Client: The target is the bacterial ribonuclease VapC: MTVVDTNVLIDIFSDDPTWARWSTEQVIAAGNAGPVVTTPINYAELSARFDKRSDLTAWLDRLEVKLEETPPDALFRAGKAFAAYRESGGPRTSLLADFLIGAHAEVIGHAILTRDTRRFRTYFPAVRLIAPDTP

The starting minibinder is: NPPLEIANVSPGMSLEEVKRKARKAFRKLLRQGQFKIVQQIYSAVIEILPEKDQDKFFRFFMRELKAHQ

Consultant: Every structure and binding outcome here is a computer prediction, not a measurement.

Client: What happens with K36Y, F61T and Q69F together?

Consultant: The binder's Lys36 hydrogen-bonds to the backbone of target Gly31 and lies against Glu64. Its Phe61 rests on target Ile28, and its Gln69 on target Arg62. Predicted affinity decreases sharply, and no reliable binding pose emerges. Three contacting residues change at once, so none can be singled out.

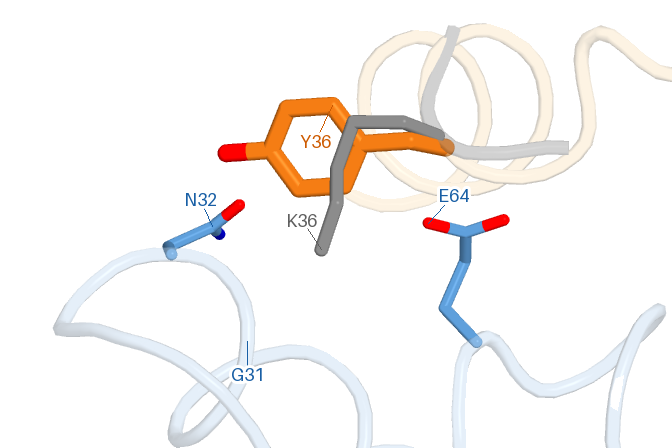
K36Y laid onto the starting design's pose near target Gly31, Asn32 and Glu64, with the old side chain gray, the new one orange and target residues blue. These views use one predicted model apiece and draw its polar contacts as dashes; the text counts only contacts that most of the models share.

Client: How about K66W?

Consultant: Lys66, on the binder's fourth helix, has no lasting contact with the target. Predicted affinity increases, making this mutant the incumbent. Trp66 settles against target Trp59, Arg62 and Leu63, although binder His68 loosens its contact with Arg62. The broad indole ring probably covers nonpolar surface that a flexible, charged lysine leaves unused.

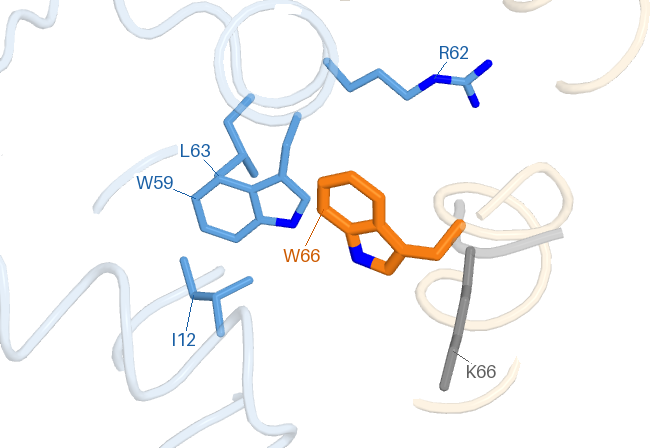
K66W with target Ile12, Trp59, Arg62 and Leu63.

Client: And F58L, on the same helix?

Consultant: Phe58 sits against Ala20, Arg21 and Thr24 on a target helix. The mutation brings a large decrease in predicted affinity and leaves no dependable pose. Leucine is still hydrophobic, so the site seems to need the size or flat face of the phenyl ring.

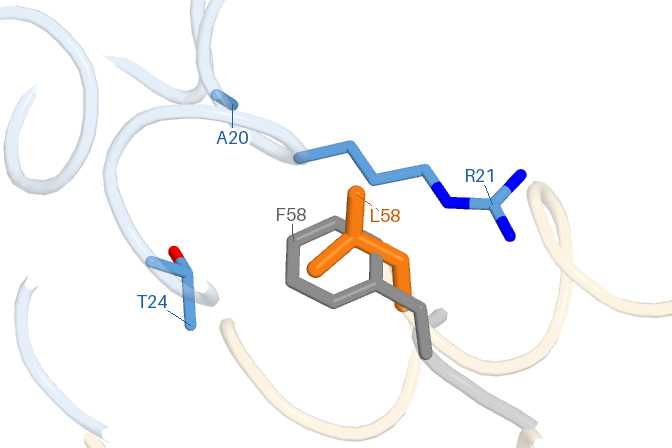
F58L with target Ala20, Arg21 and Thr24.

Client: What if F58L comes with F61H?

Consultant: That replaces both the ring on target Ala20, Arg21 and Thr24 and the ring on Ile28. Predicted affinity decreases steeply, with the binder's placement uncertain. F58L does this alone, so we learn little about histidine at 61.

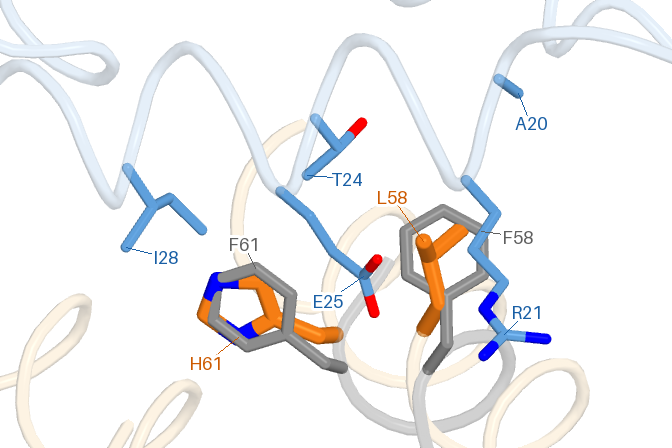
F58L and F61H with target Ala20, Arg21, Thr24, Glu25 and Ile28.

Client: What about F35I, Q39Y and Q54M?

Consultant: On the binder's third helix, Phe35 touches target Asp61, Arg62 and Glu64, while Gln39 contacts Ile28 and Glu64 and hydrogen-bonds to the Leu63 backbone. Binder Gln54 hydrogen-bonds to target Arg21. Here predicted affinity decreases greatly. Ile35 misses Asp61, Tyr39 lies on Ile28 and Leu63 and bonds to the Arg62 backbone, and Met54 only leans on Arg21. The shorter reach at 35, the bulk at 39 or the lost hydrogen bond at 54 could each contribute.

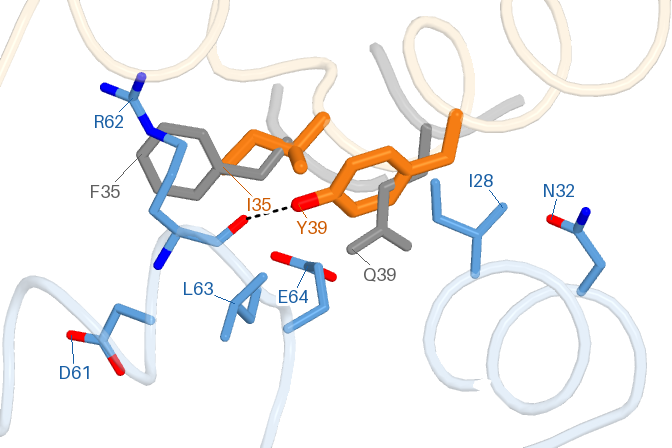
Q39Y and F35I with target Ile28, Asn32, Asp61, Arg62, Leu63 and Glu64.

Client: Suppose we combine F58H and W66K?

Consultant: Phe58 covers target Ala20, Arg21 and Thr24, and Trp66 covers Trp59, Arg62 and Leu63. The result is a large decrease in predicted affinity. His58 keeps Arg21 and Thr24 but loses Ala20, and Lys66 only grazes target Phe13. Binder His68 returns to Arg62, while Tyr42 loses its hydrogen bond to target Glu25. Removing two large hydrophobic rings probably leaves too little surface buried.

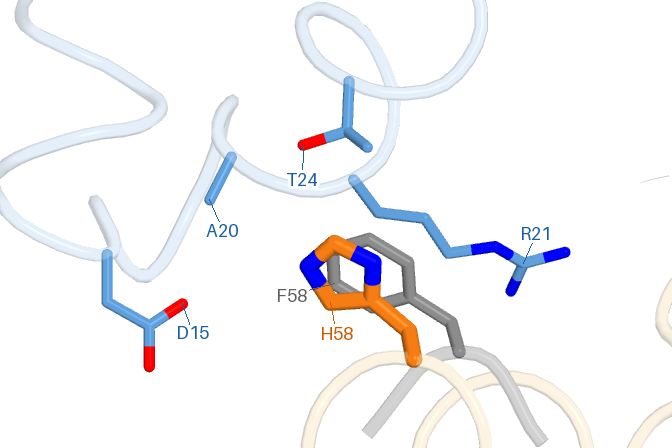
F58H with target Asp15, Ala20, Arg21 and Thr24.

Client: What does M13E do?

Consultant: Met13 lies in a binder loop with no regular target contact. Predicted affinity is essentially unchanged, and the incumbent stays. Glu13 makes no regular contact either, as fits a position away from the interface.

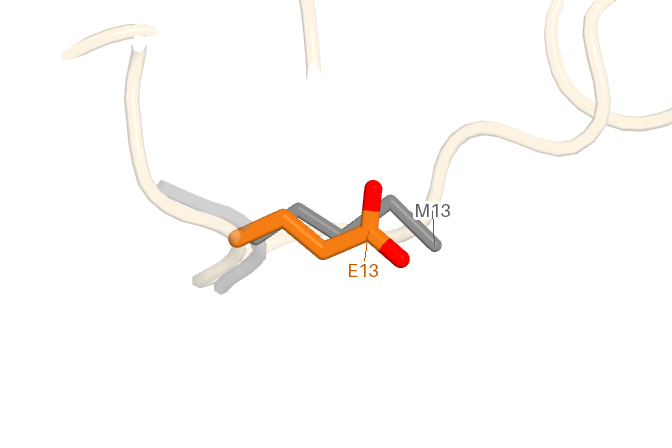
M13E, with no target residue close enough to draw.

Client: And D55N with H68F?

Consultant: Binder Asp55 only brushes target Arg21, and His68 only brushes Arg62. Predicted affinity decreases markedly. Asn55 hydrogen-bonds to Arg21, and the Phe68 backbone bonds to Arg62, so the contacts don't explain the drop. Losing a negative charge near an arginine may matter, but that mutation isn't isolated.

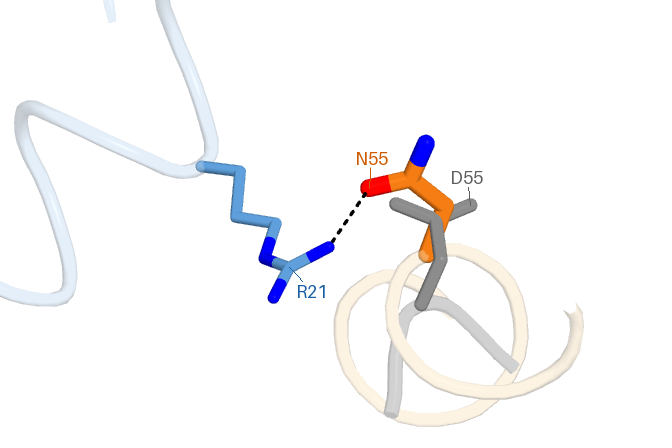
D55N with target Arg21.

Client: How do M13E, Q39L and H68V fare together?

Consultant: Met13 is off the interface and His68 skims target Arg62. Gln39 touches target Ile28 and Glu64 and bonds to the Leu63 backbone. Predicted affinity increases, and all three mutations enter the incumbent. Leu39 gives up the hydrogen bond but nestles against Ile28, Leu63 and Glu64, while Glu13 and Val68 make no lasting contact. A nonpolar side chain between target isoleucine and leucine is a plausible gain, and M13E is neutral alone, but H68V may share the credit.

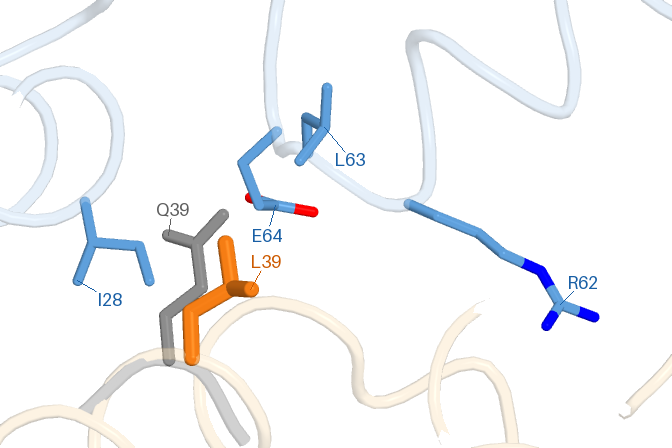
Q39L with target Ile28, Arg62, Leu63 and Glu64.

Client: What about F35M and L39I?

Consultant: Phe35 spans target Asp61, Arg62 and Glu64, and Leu39 spans Ile28, Leu63 and Glu64. There is a steep decrease in predicted affinity. Met35 loses Asp61, and Ile39 keeps only Ile28. Both stay hydrophobic, which points to shape: methionine lacks a ring, and isoleucine branches closer to the backbone than leucine.

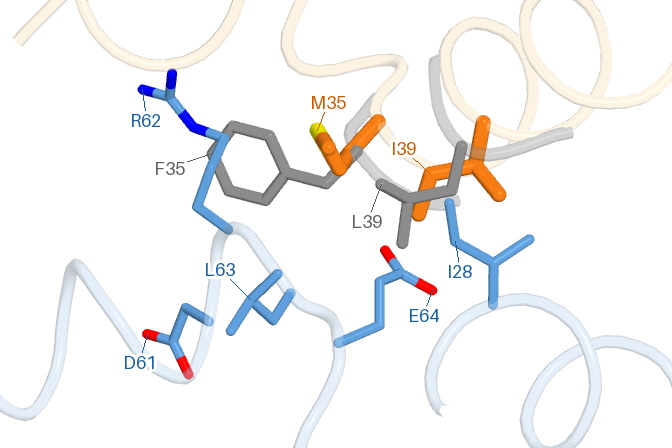
L39I and F35M with target Ile28, Asp61, Arg62, Leu63 and Glu64.

Client: And F35M with S43Y and L65I?

Consultant: Besides Phe35 on target Asp61, Arg62 and Glu64, this changes Ser43, which grazes target Ile28 and Asn32, and Leu65, whose backbone hydrogen-bonds to Arg62. Predicted affinity decreases heavily, and no trustworthy pose remains. Tyrosine may crowd the space serine occupies, though the lost ring at 35 is also a suspect.

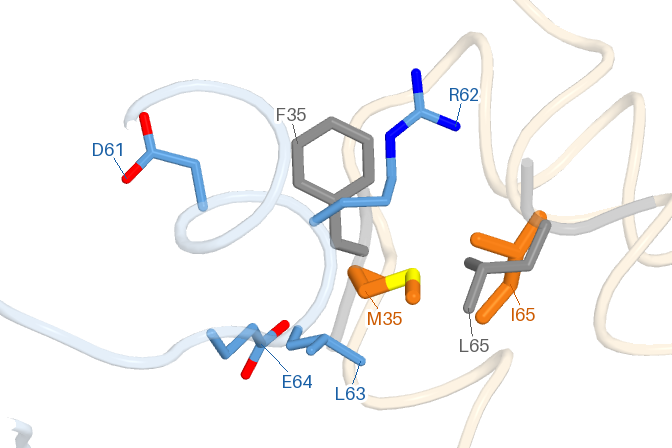
F35M and L65I with target Asp61, Arg62, Leu63 and Glu64.

Client: What of F35M, K36L and S43P?

Consultant: Phe35 and Ser43 have those same contacts, and Lys36 touches target Glu64 and bonds to the Gly31 backbone. For this mutant, predicted affinity decreases sharply. Met35 and Leu36 touch only Glu64, and Pro43 rests on Ile28. Binder Leu39 gains a backbone hydrogen bond to target Asn32 but leaves Leu63. Leucine cannot replace lysine's hydrogen bond, and proline may distort the helix, so several causes are possible.

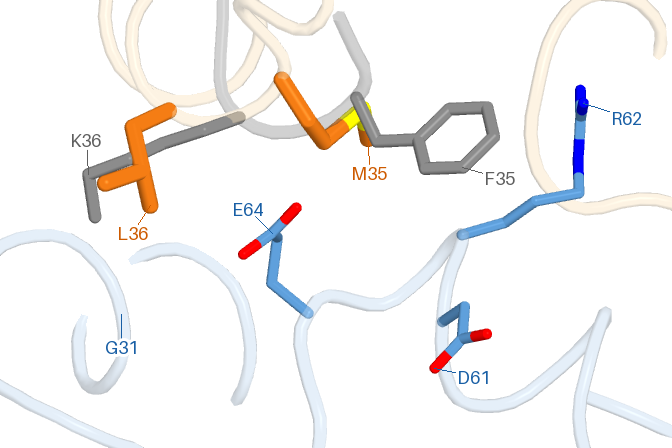
F35M and K36L with target Gly31, Asp61, Arg62 and Glu64.

Client: How about F60L with L65I?

Consultant: Binder Phe60 has no persistent target contact, and Leu65 bonds to target Arg62 through its backbone. An increase in predicted affinity makes this the incumbent. Ile65 keeps that bond and also presses against Arg62, Leu60 stays off the target, and binder Phe61 now reaches target Thr24. The fourth helix may sit more snugly, through either mutation or both.

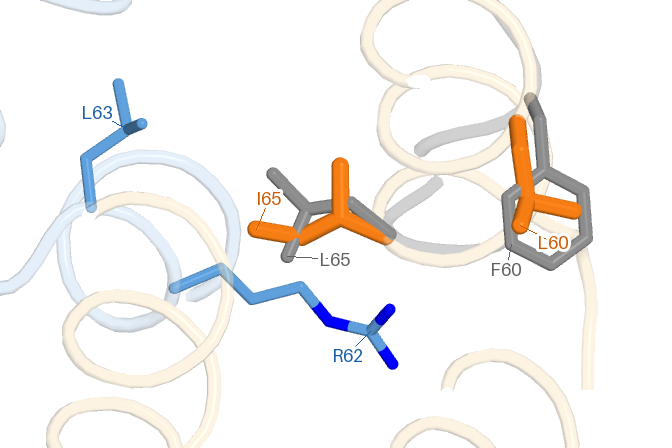
L65I and F60L with target Arg62 and Leu63.

Client: What happens with F35H, D55V and I65Y?

Consultant: Phe35 contacts target Asp61, Arg62 and Glu64, Asp55 now forms a salt bridge with Arg21, and Ile65 lies against Arg62 and bonds to it. Predicted affinity decreases. His35 retains only Arg62, and Val55 scarcely reaches Arg21. Binder Leu39 loses Leu63 and Glu64, and Phe61 loses Thr24. Tyr65 keeps the contacts at 65 and adds a hydrogen bond to the Arg62 backbone, apparently too little to offset the lost packing and charge pair.

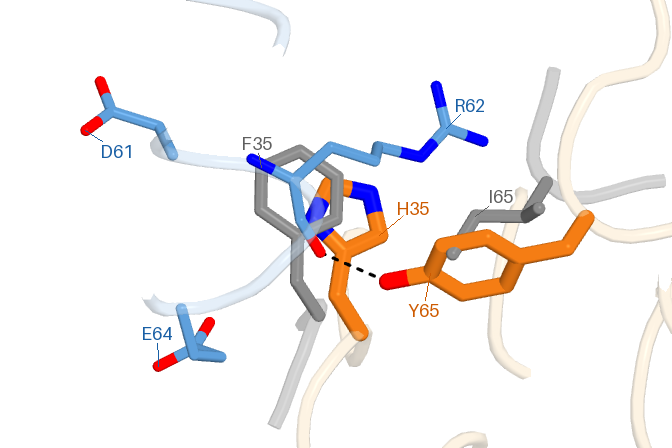
F35H and I65Y with target Asp61, Arg62 and Glu64.

Client: And W66K by itself?

Consultant: Trp66 now touches target Ile12 as well as Trp59, Arg62 and Leu63. With lysine there, predicted affinity decreases. Lys66 merely skims target Ile12, Phe13, Asp15 and Arg62. Binder Met62 picks up Ile12, while Ser43 loses a hydrogen bond to target Asn32. This single reversal supports the idea that the patch favors a large hydrophobic ring.

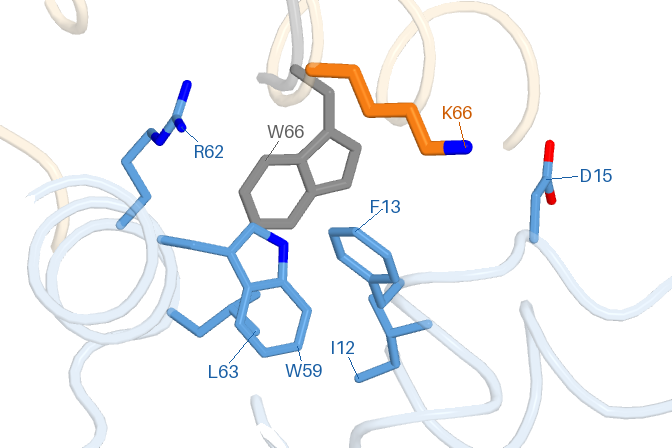
W66K with target Ile12, Phe13, Asp15, Trp59, Arg62 and Leu63.

Client: What about Y42P, M62Q and A67G?

Consultant: Binder Tyr42 hydrogen-bonds to target Glu25 and lies against it and Ile28. Met62 lightly touches target Ile12, Asp15 and Thr24, and Ala67 lightly touches Arg62. Predicted affinity decreases greatly, with no convincing pose. Proline removes the ring and hydroxyl and tends to break helices, making Y42P a likely cause, though the other mutations may contribute.

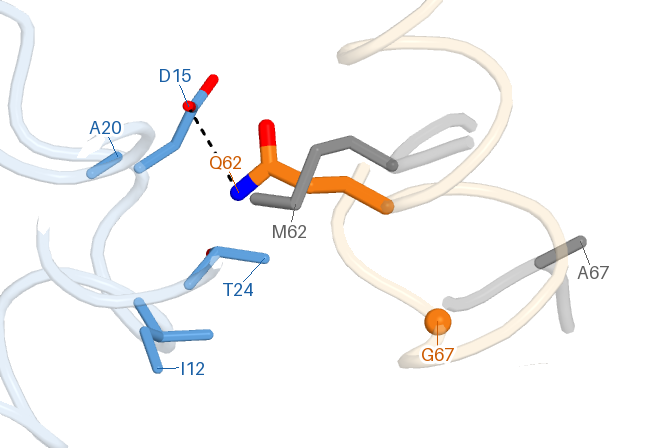
M62Q and A67G with target Ile12, Asp15, Ala20 and Thr24.

Client: And F35L with L39I?

Consultant: Phe35 rests on target Asp61, Arg62 and Glu64, and Leu39 on Ile28, Leu63 and Glu64. A large decrease in predicted affinity follows. Leu35 misses Asp61, and Ile39 holds only Ile28. Binder Lys36 gains a salt bridge to Glu64, but Ser43 loses target Asn32, Phe61 loses Thr24 and Trp66 loses Ile12. A poorer fit here seems to loosen both helices.

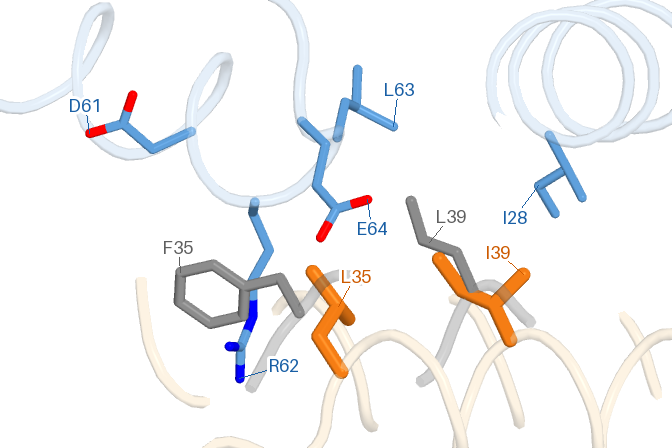
F35L and L39I with target Ile28, Asp61, Arg62, Leu63 and Glu64.

Client: Which design comes out best overall?

Consultant: The incumbent carrying M13E, Q39L, F60L, L65I, K66W and H68V, with a confidently modelled interface and predicted affinity far above the start's.

Its sequence is: NPPLEIANVSPGESLEEVKRKARKAFRKLLRQGQFKIVLQIYSAVIEILPEKDQDKFFRLFMREIWAVQ

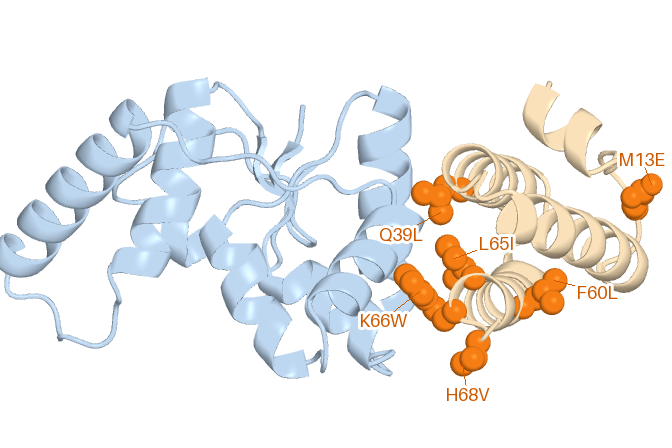
The final complex, with the target pale blue, the binder pale orange and side chains that differ from the start as orange spheres.

Client: So what does this target want from a binder?

Consultant: The predictions favor large hydrophobic rings on the binder's fourth helix: Phe58 on target Ala20, Arg21 and Thr24, and Trp66 on target Ile12, Trp59, Arg62 and Leu63. Single mutations support both.

Evidence elsewhere comes from combined mutations. It favors binder Phe35 across target Asp61, Arg62 and Glu64, Leu39 between Ile28 and Leu63, Phe61 on Thr24 and Ile28, and Ile65 against Arg62. Polar partners complete the modelled interface: binder Gln54 and Asp55 pair with target Arg21, Arg59 with Asp15, Tyr42 with Glu25, and Ser43 with Asn32, while Lys36 lies against Glu64.

The predictions argue against smaller side chains at 58 and lysine at 66. Less conclusively, they disfavor replacing Phe35, isoleucine or tyrosine at 39, removing the charge at 55, and proline in the third helix. Being hydrophobic appears insufficient here unless the shape also fits.